Designing a minibinder against a bacterial RNA phosphodiesterase

An arginine stood out on one strand of our target, the RNA 2',3'-cyclic phosphodiesterase of Photobacterium aquae, where acidic and bulky side chains of a 65-residue helical binder gathered around it. All structures and binding effects here were computed, and none was measured.

Target sequence: MKEKKQRLFFALEPDKNSADYPKLRQTLSGLPRNCRPVPVDNLHLTLAFVGSVAPAVRQSLERSAARIAPVPQFHICLDQLGYWARSRILWLGTSSPPPALQDLASQLRDTTAACGLPTEHRPYLPHITLAKSVPGKPTPPVSTLPLRFHFRRFGLYISEPAPHGGSVRYTCIADWPLAPN

Starting binder: MIDFRDYLRDVARRARRAMERSRGPARREFERLLEALEGDGFSLPPTALERLAMDLEHLIDRAEA

The predicted pose of the binder on its target:
Amino acid sequence: MKEKKQRLFFALEPDKNSADYPKLRQTLSGLPRNCRPVPVDNLHLTLAFVGSVAPAVRQSLERSAARIAPVPQFHICLDQLGYWARSRILWLGTSSPPPALQDLASQLRDTTAACGLPTEHRPYLPHITLAKSVPGKPTPPVSTLPLRFHFRRFGLYISEPAPHGGSVRYTCIADWPLAPN
Amino acid sequence: MIDFRDYLRDVARRARRAMERSRGPARREFERLLEALEGDGFSLPPTALERLAMDLEHLIDRAEA
Repeated sequence: MKEKKQRLFFALEPDKNSADYPKLRQTLSGLPRNCRPVPVDNLHLTLAFVGSVAPAVRQSLERSAARIAPVPQFHICLDQLGYWARSRILWLGTSSPPPALQDLASQLRDTTAACGLPTEHRPYLPHITLAKSVPGKPTPPVSTLPLRFHFRRFGLYISEPAPHGGSVRYTCIADWPLAPN
Repeated sequence: MIDFRDYLRDVARRARRAMERSRGPARREFERLLEALEGDGFSLPPTALERLAMDLEHLIDRAEA
């Protein structure tokens, strides 16, 4: 039997205690009836795709993530509602990606590449997926945007299937601080 | 350095093999995800392709369990 591989990604999680977290929940509540909202506990902003890896590669990723050059804490202003029609994914984005966020994603992409994993060369697009199977781009409720979040840490997450089908569960398995500033 | 597009092509190949052994809802889910992934030569933004690839890999594992 081969070692069991784990599906991993680096990400940021919106702080449930932030002032705008209730507005994020409100945005989910206003979605079209015939869609699949992302469970609140799975909401995240992906930094870098890792993919399916063996435990030894995971250990290497954790060591390398601990050694990235310091990235300061930052705020994000989520002020755009986006929709990818082909995949039917509705998402929140930013018109003003913080430079620290771009730096963090770039360093984590380099980390995954150094571990021999697939590398994406196209520009990083920060976003939070809100819902799948969305039949068309809804008119955004202006009163719920923008949403602001402060990120103080980043994490490595595992994606596991839920027991009775349909959805996945994301769990943080390691995390690291961003630099104070 | 492994090209991400080559990775996506590999995921699609593996998914088709697993789909061949699948029936009903699982087979339809493979078909839906593969169509979304491969449409217009992997033209979706990278993060959408990454999510689709991850979903396909989960489905492959479920089919091969």

That arginine was target R7, and the binder's third helix lay across it and target F49. Each variant was built from the current lead and compared with it.

1. We began with S43→Q, E50→D and E57→R. Binder S43 had grazed target R122, E50 had rested on target F49, and E57 had formed a salt bridge with target R7. The variant showed poorer predicted binding. It had no reliable pose, though an arginine facing R7 was a plausible liability.

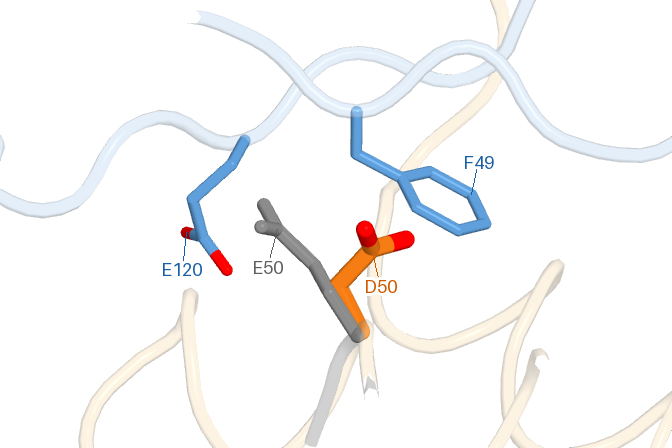
E50→D beside target F49 and E120, with the old side chain gray, the new one orange and target residues blue. Dashes in these pictures mark polar contacts in a single prediction; a bond that most other predictions lack is treated as absent in the text.

2. F4→L shrank a first-helix ring that lay against target F49 and E120. The substitution was roughly neutral for predicted affinity. Its placement was uncertain, so we learned little about leucine's contacts.

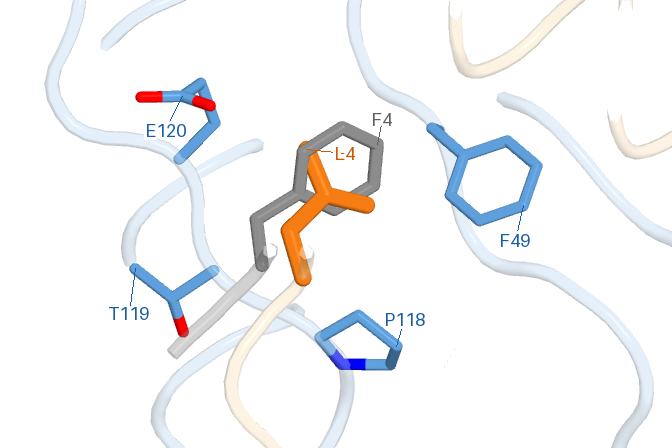
F4→L with target F49, P118, T119 and E120.

3. Next came A36→T, D40→P and D61→S. Binder A36 had brushed target R86, while D40 and D61 had paired with target R86 and R7, respectively. The computation suggested that these disfavored complex formation. No dependable pose emerged; lost charge pairs or a helical proline could have been responsible.

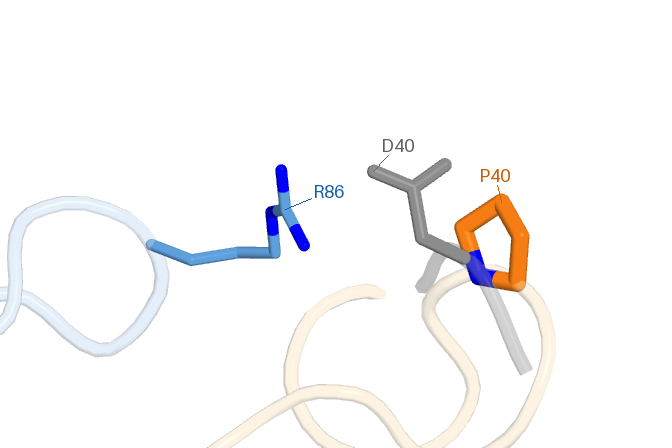
D40→P with target R86.

4. I2→F, E50→K and R62→E replaced residues resting on target P118 and F49 and skimming target G166, respectively. Modelled binding was poorer. Without a trustworthy pose, the cause remained open.

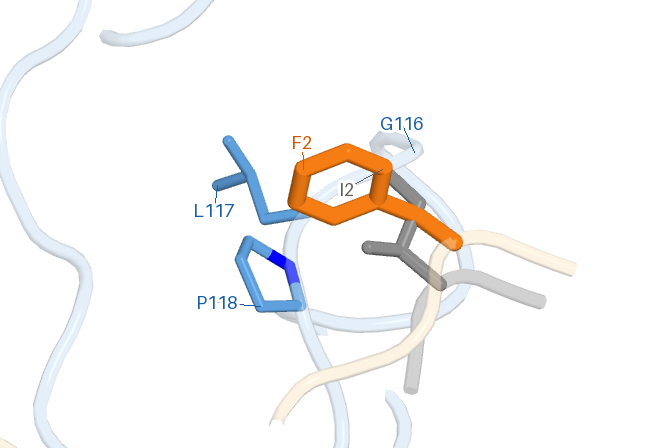
I2→F with target G116, L117 and P118.

5. L44→F changed a loop residue whose backbone hydrogen-bonded to target R122. Predicted affinity barely moved. The ring only grazed target R122 and L125, and binder D40 lost its salt bridge, so extra bulk apparently bought nothing.

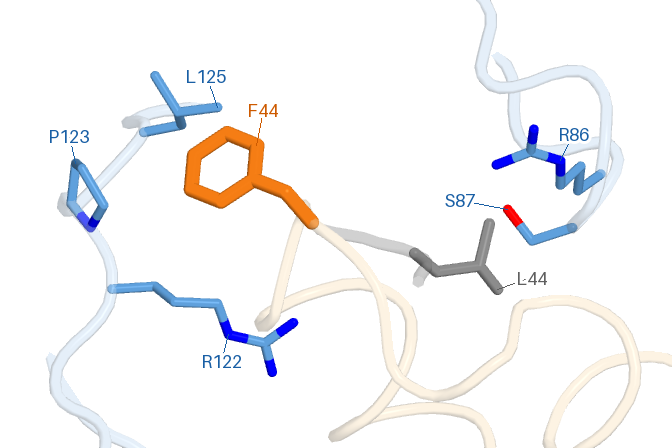
L44→F with target R86, R122 and L125.

6. R51→E reversed a third-helix charge that sat near target K132 and hydrogen-bonded to target Y170. The substitution strongly favored complex formation in the model, and this variant became the current lead. The glutamate hydrogen-bonded to target T129. Relieving repulsion from the lysine was the likeliest explanation.

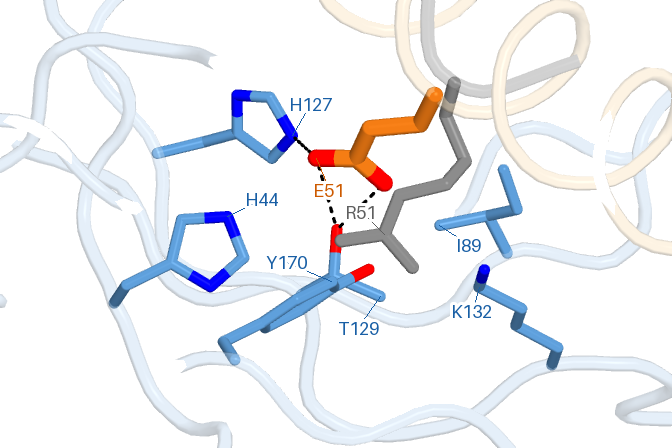
R51→E with target H44, T129, K132 and Y170.

7. We then had M1→E, F42→Y and E57→K. Binder M1 had touched target A113, F42's backbone had bonded to target R122, and E57 had paired with target R7. Computed binding was essentially unchanged. E1 and K57 hydrogen-bonded to target T119 and S52, respectively, perhaps offsetting the like charge now beside R7.

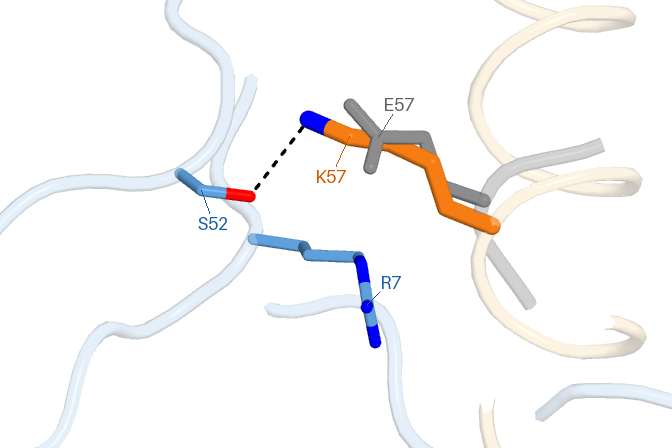
E57→K with target R7 and S52.

8. H58→N altered a third-helix residue nestled among target R7, S159, E160 and V168. It was about neutral for predicted affinity. Asparagine kept a hydrogen bond to target S159 and added one to R7, suggesting that a small amide could stand in for the ring.

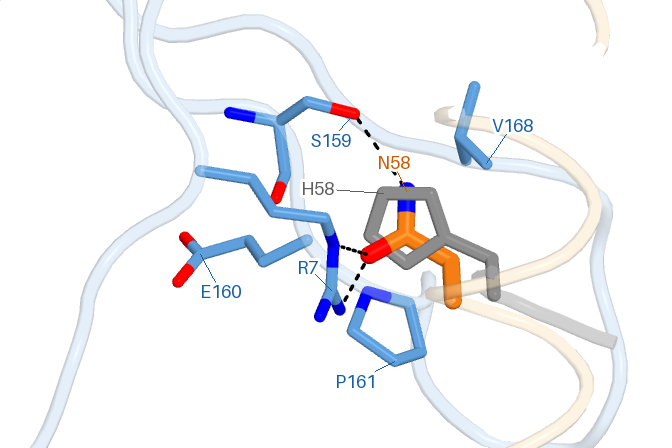
H58→N with target R7, S159, E160 and V168.

9. R32→H, L49→A and E57→R came together. Binder R32 had bonded to target S133 near target R36, L49 had grazed target R122, and E57 had paired with target R7. The set was predicted to disfavor the complex. H32 kept the bond, A49 made no steady contact, and R57 crowded R7 with like charge. Since lysine had been tolerated there, charge alone was an incomplete explanation.

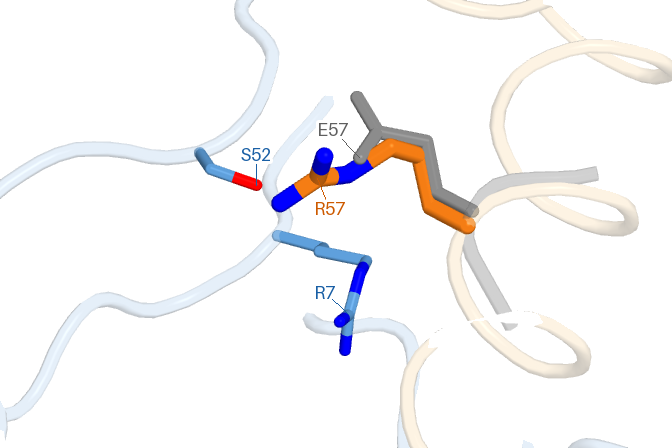
E57→R with target R7 and S52.

10. R32→D, E50→Q and H58→N changed residues beside target R36, F49 and S159, respectively. The variant showed better predicted binding and became the current lead. D32 formed a salt bridge with target R36, Q50 stayed on F49, and N58 bonded to target R7 and S159. The second helix gained contacts while the binder's N-terminal end loosened. The charge reversal plausibly helped, but it was never tested alone.

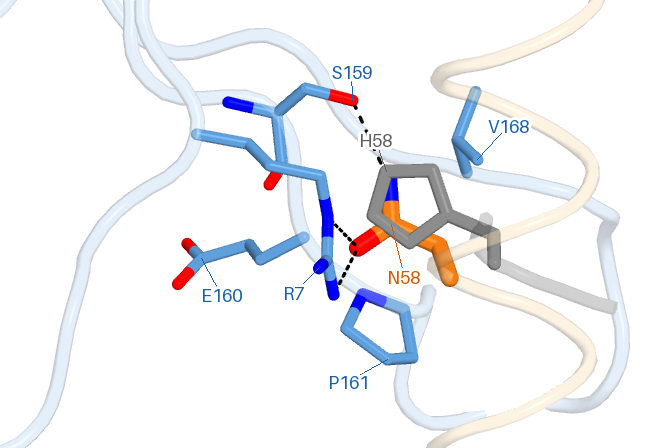
H58→N with target R7, S159, E160 and P161.

11. Next were F4→L, E29→S and L59→P. Binder F4 had rested on target E120, E29 had engaged target R36 and S167, and L59 had brushed S167. Together they reduced predicted affinity. L4 and S29 made only glancing contact, and P59 nothing steady. Proline may also have strained the third helix.

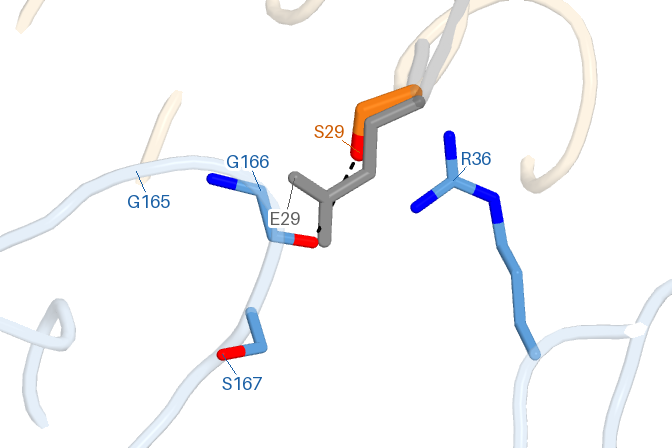
E29→S with target R36, G166 and S167.

12. E29→D shortened the second-helix acid that lay against target R36 and hydrogen-bonded to target S167. Complex formation was predicted to be largely unaffected. Aspartate gave up that bond for a salt bridge with R36, apparently an even trade.

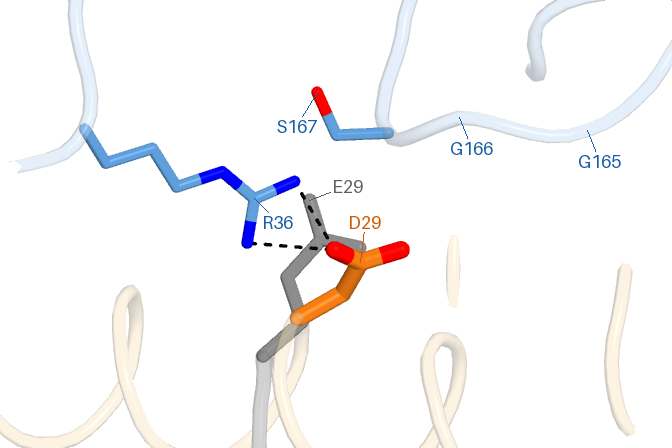
E29→D with target R36, G166 and S167.

13. A36→D and G39→A enlarged small second-helix residues with backbone hydrogen bonds to target S87 and R86, respectively; A36 had also touched target I89. Predicted binding was much poorer. Those bonds and the I89 contact vanished, as did binder D32's salt bridge. The helix may have been displaced from a snug fit.

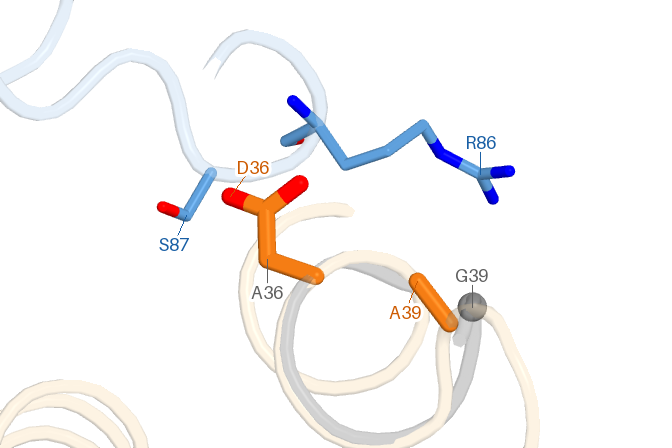
A36→D and G39→A with target R86 and S87.

14. Q50→F put an aromatic ring where glutamine had rested on target F49. The substitution was close to neutral for modelled affinity. The ring also reached target V50 and G51, but binder M54 left F49 and E51 lost a salt bridge with target K132, possibly cancelling any gain.

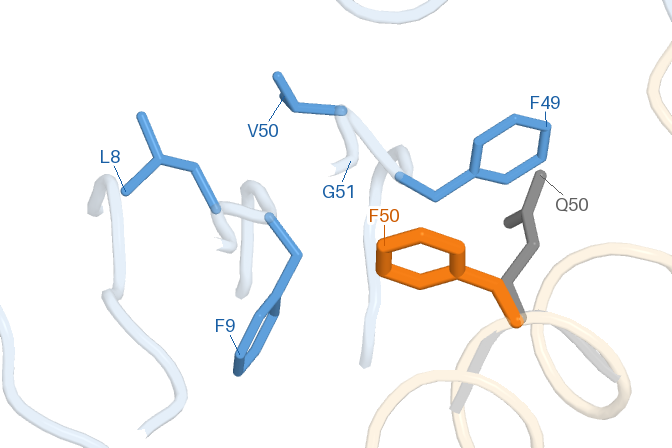
Q50→F with target F49, V50 and G51.

15. L59→Y replaced a third-helix leucine that scarcely reached target S167. In the model, it left complex formation much as before. Tyrosine lay against that loop and bonded to the backbone of target G166, while binder E29 slipped off target R36. These peripheral contacts seemed to add little.

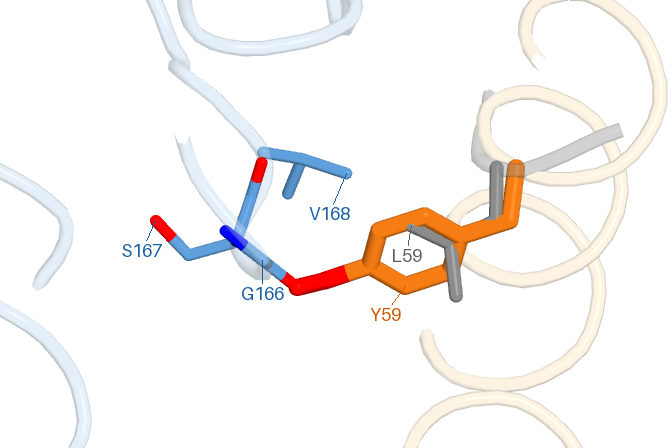
L59→Y with target G166, S167 and V168.

16. Y7→I, D32→W and G39→E removed a ring on target F49, an acid paired with target R36, and a glycine bonded to target R86. Predicted binding stayed about level. I7 lost contact, E39 grazed R86, and W32 lay on target R36 and S133. Binder E29 took over the salt bridge with R36, which may have compensated.

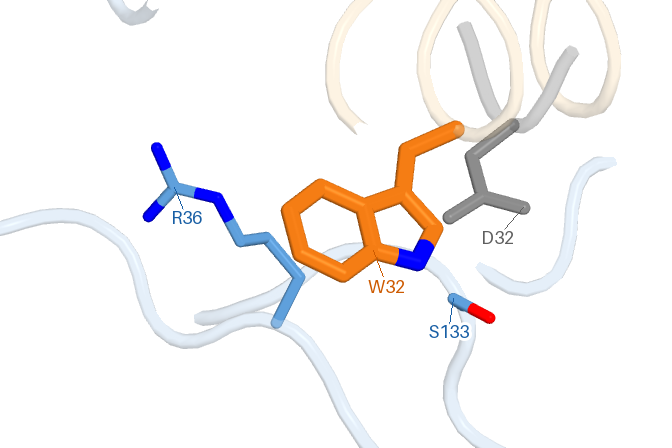
D32→W with target R36 and S133.

17. F4→L and P46→A trimmed residues resting on target E120; P46, at the start of the third helix, had also touched target R122. The pair enhanced predicted affinity, giving us a new current lead. Both still touched E120, while binder E51 exchanged its salt bridge with target K132 for a hydrogen bond to target H44. The contacts did not clearly explain the gain.

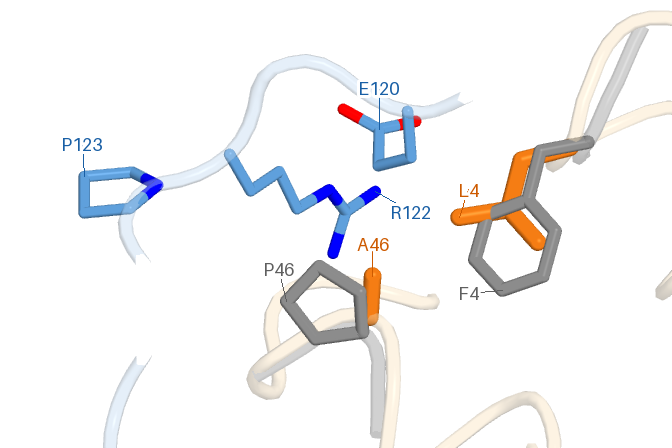
P46→A and F4→L with target E120, R122 and P123.

18. A48→M and D55→E lengthened third-helix residues. Binder A48 had rested on target W84, and D55 had touched target V168 and bonded to target Y170. The pair was computed to disfavor complex formation. M48 additionally reached target I89 and H127, and E55 paired with target K132, but binder R62 lost its hold on target P161 and A162. The longer side chains may have nudged the helix aside.

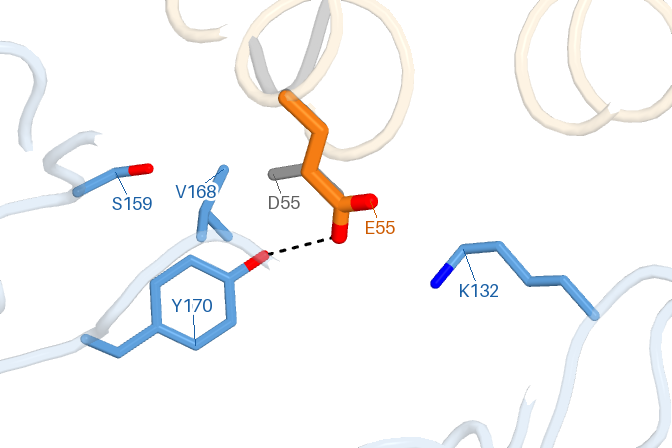
D55→E with target K132, V168 and Y170.

The best design was variant 17, carrying F4→L, R32→D, P46→A, E50→Q, R51→E and H58→N. Its predicted binding was far better than the start's, with a confidently modelled interface.

Final binder: MIDLRDYLRDVARRARRAMERSRGPARREFEDLLEALEGDGFSLPATALQELAMDLENLIDRAEA

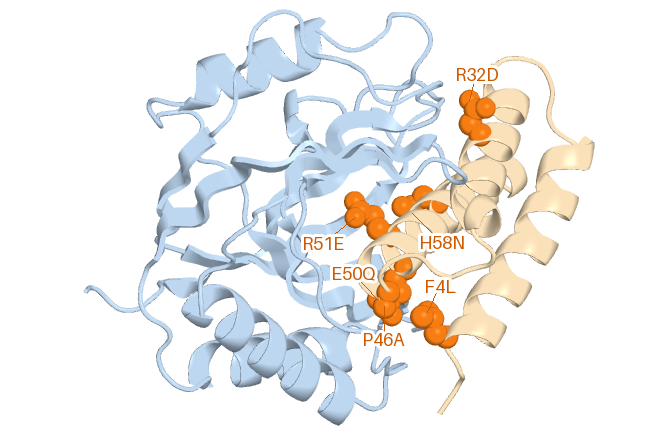
The final complex, with the target pale blue, the binder pale orange and side chains differing from the start as orange spheres.

So what did this target want? The predictions most clearly favored an acid in place of arginine at binder position 51, near target H44, K132 and Y170. They were also consistent with an acid at binder 29 or 32 facing target R36. The third helix carried much of the interface: hydrophobic M54 against target F9 and F49, polar N58 at target S159, D55 at target Y170, and E57 and D61 at target R7, although E57 was not indispensable.

The predictions also favored keeping binder A36 small against target S87 and I89, and A48 and D55 short, though all were changed only in combinations. Helical prolines at binder 40 or 59 and arginine at 57 appeared only in variants predicted to bind more poorly, so they were best avoided. Aromatic rings at binder 44, 50 or 59 brought no predicted benefit.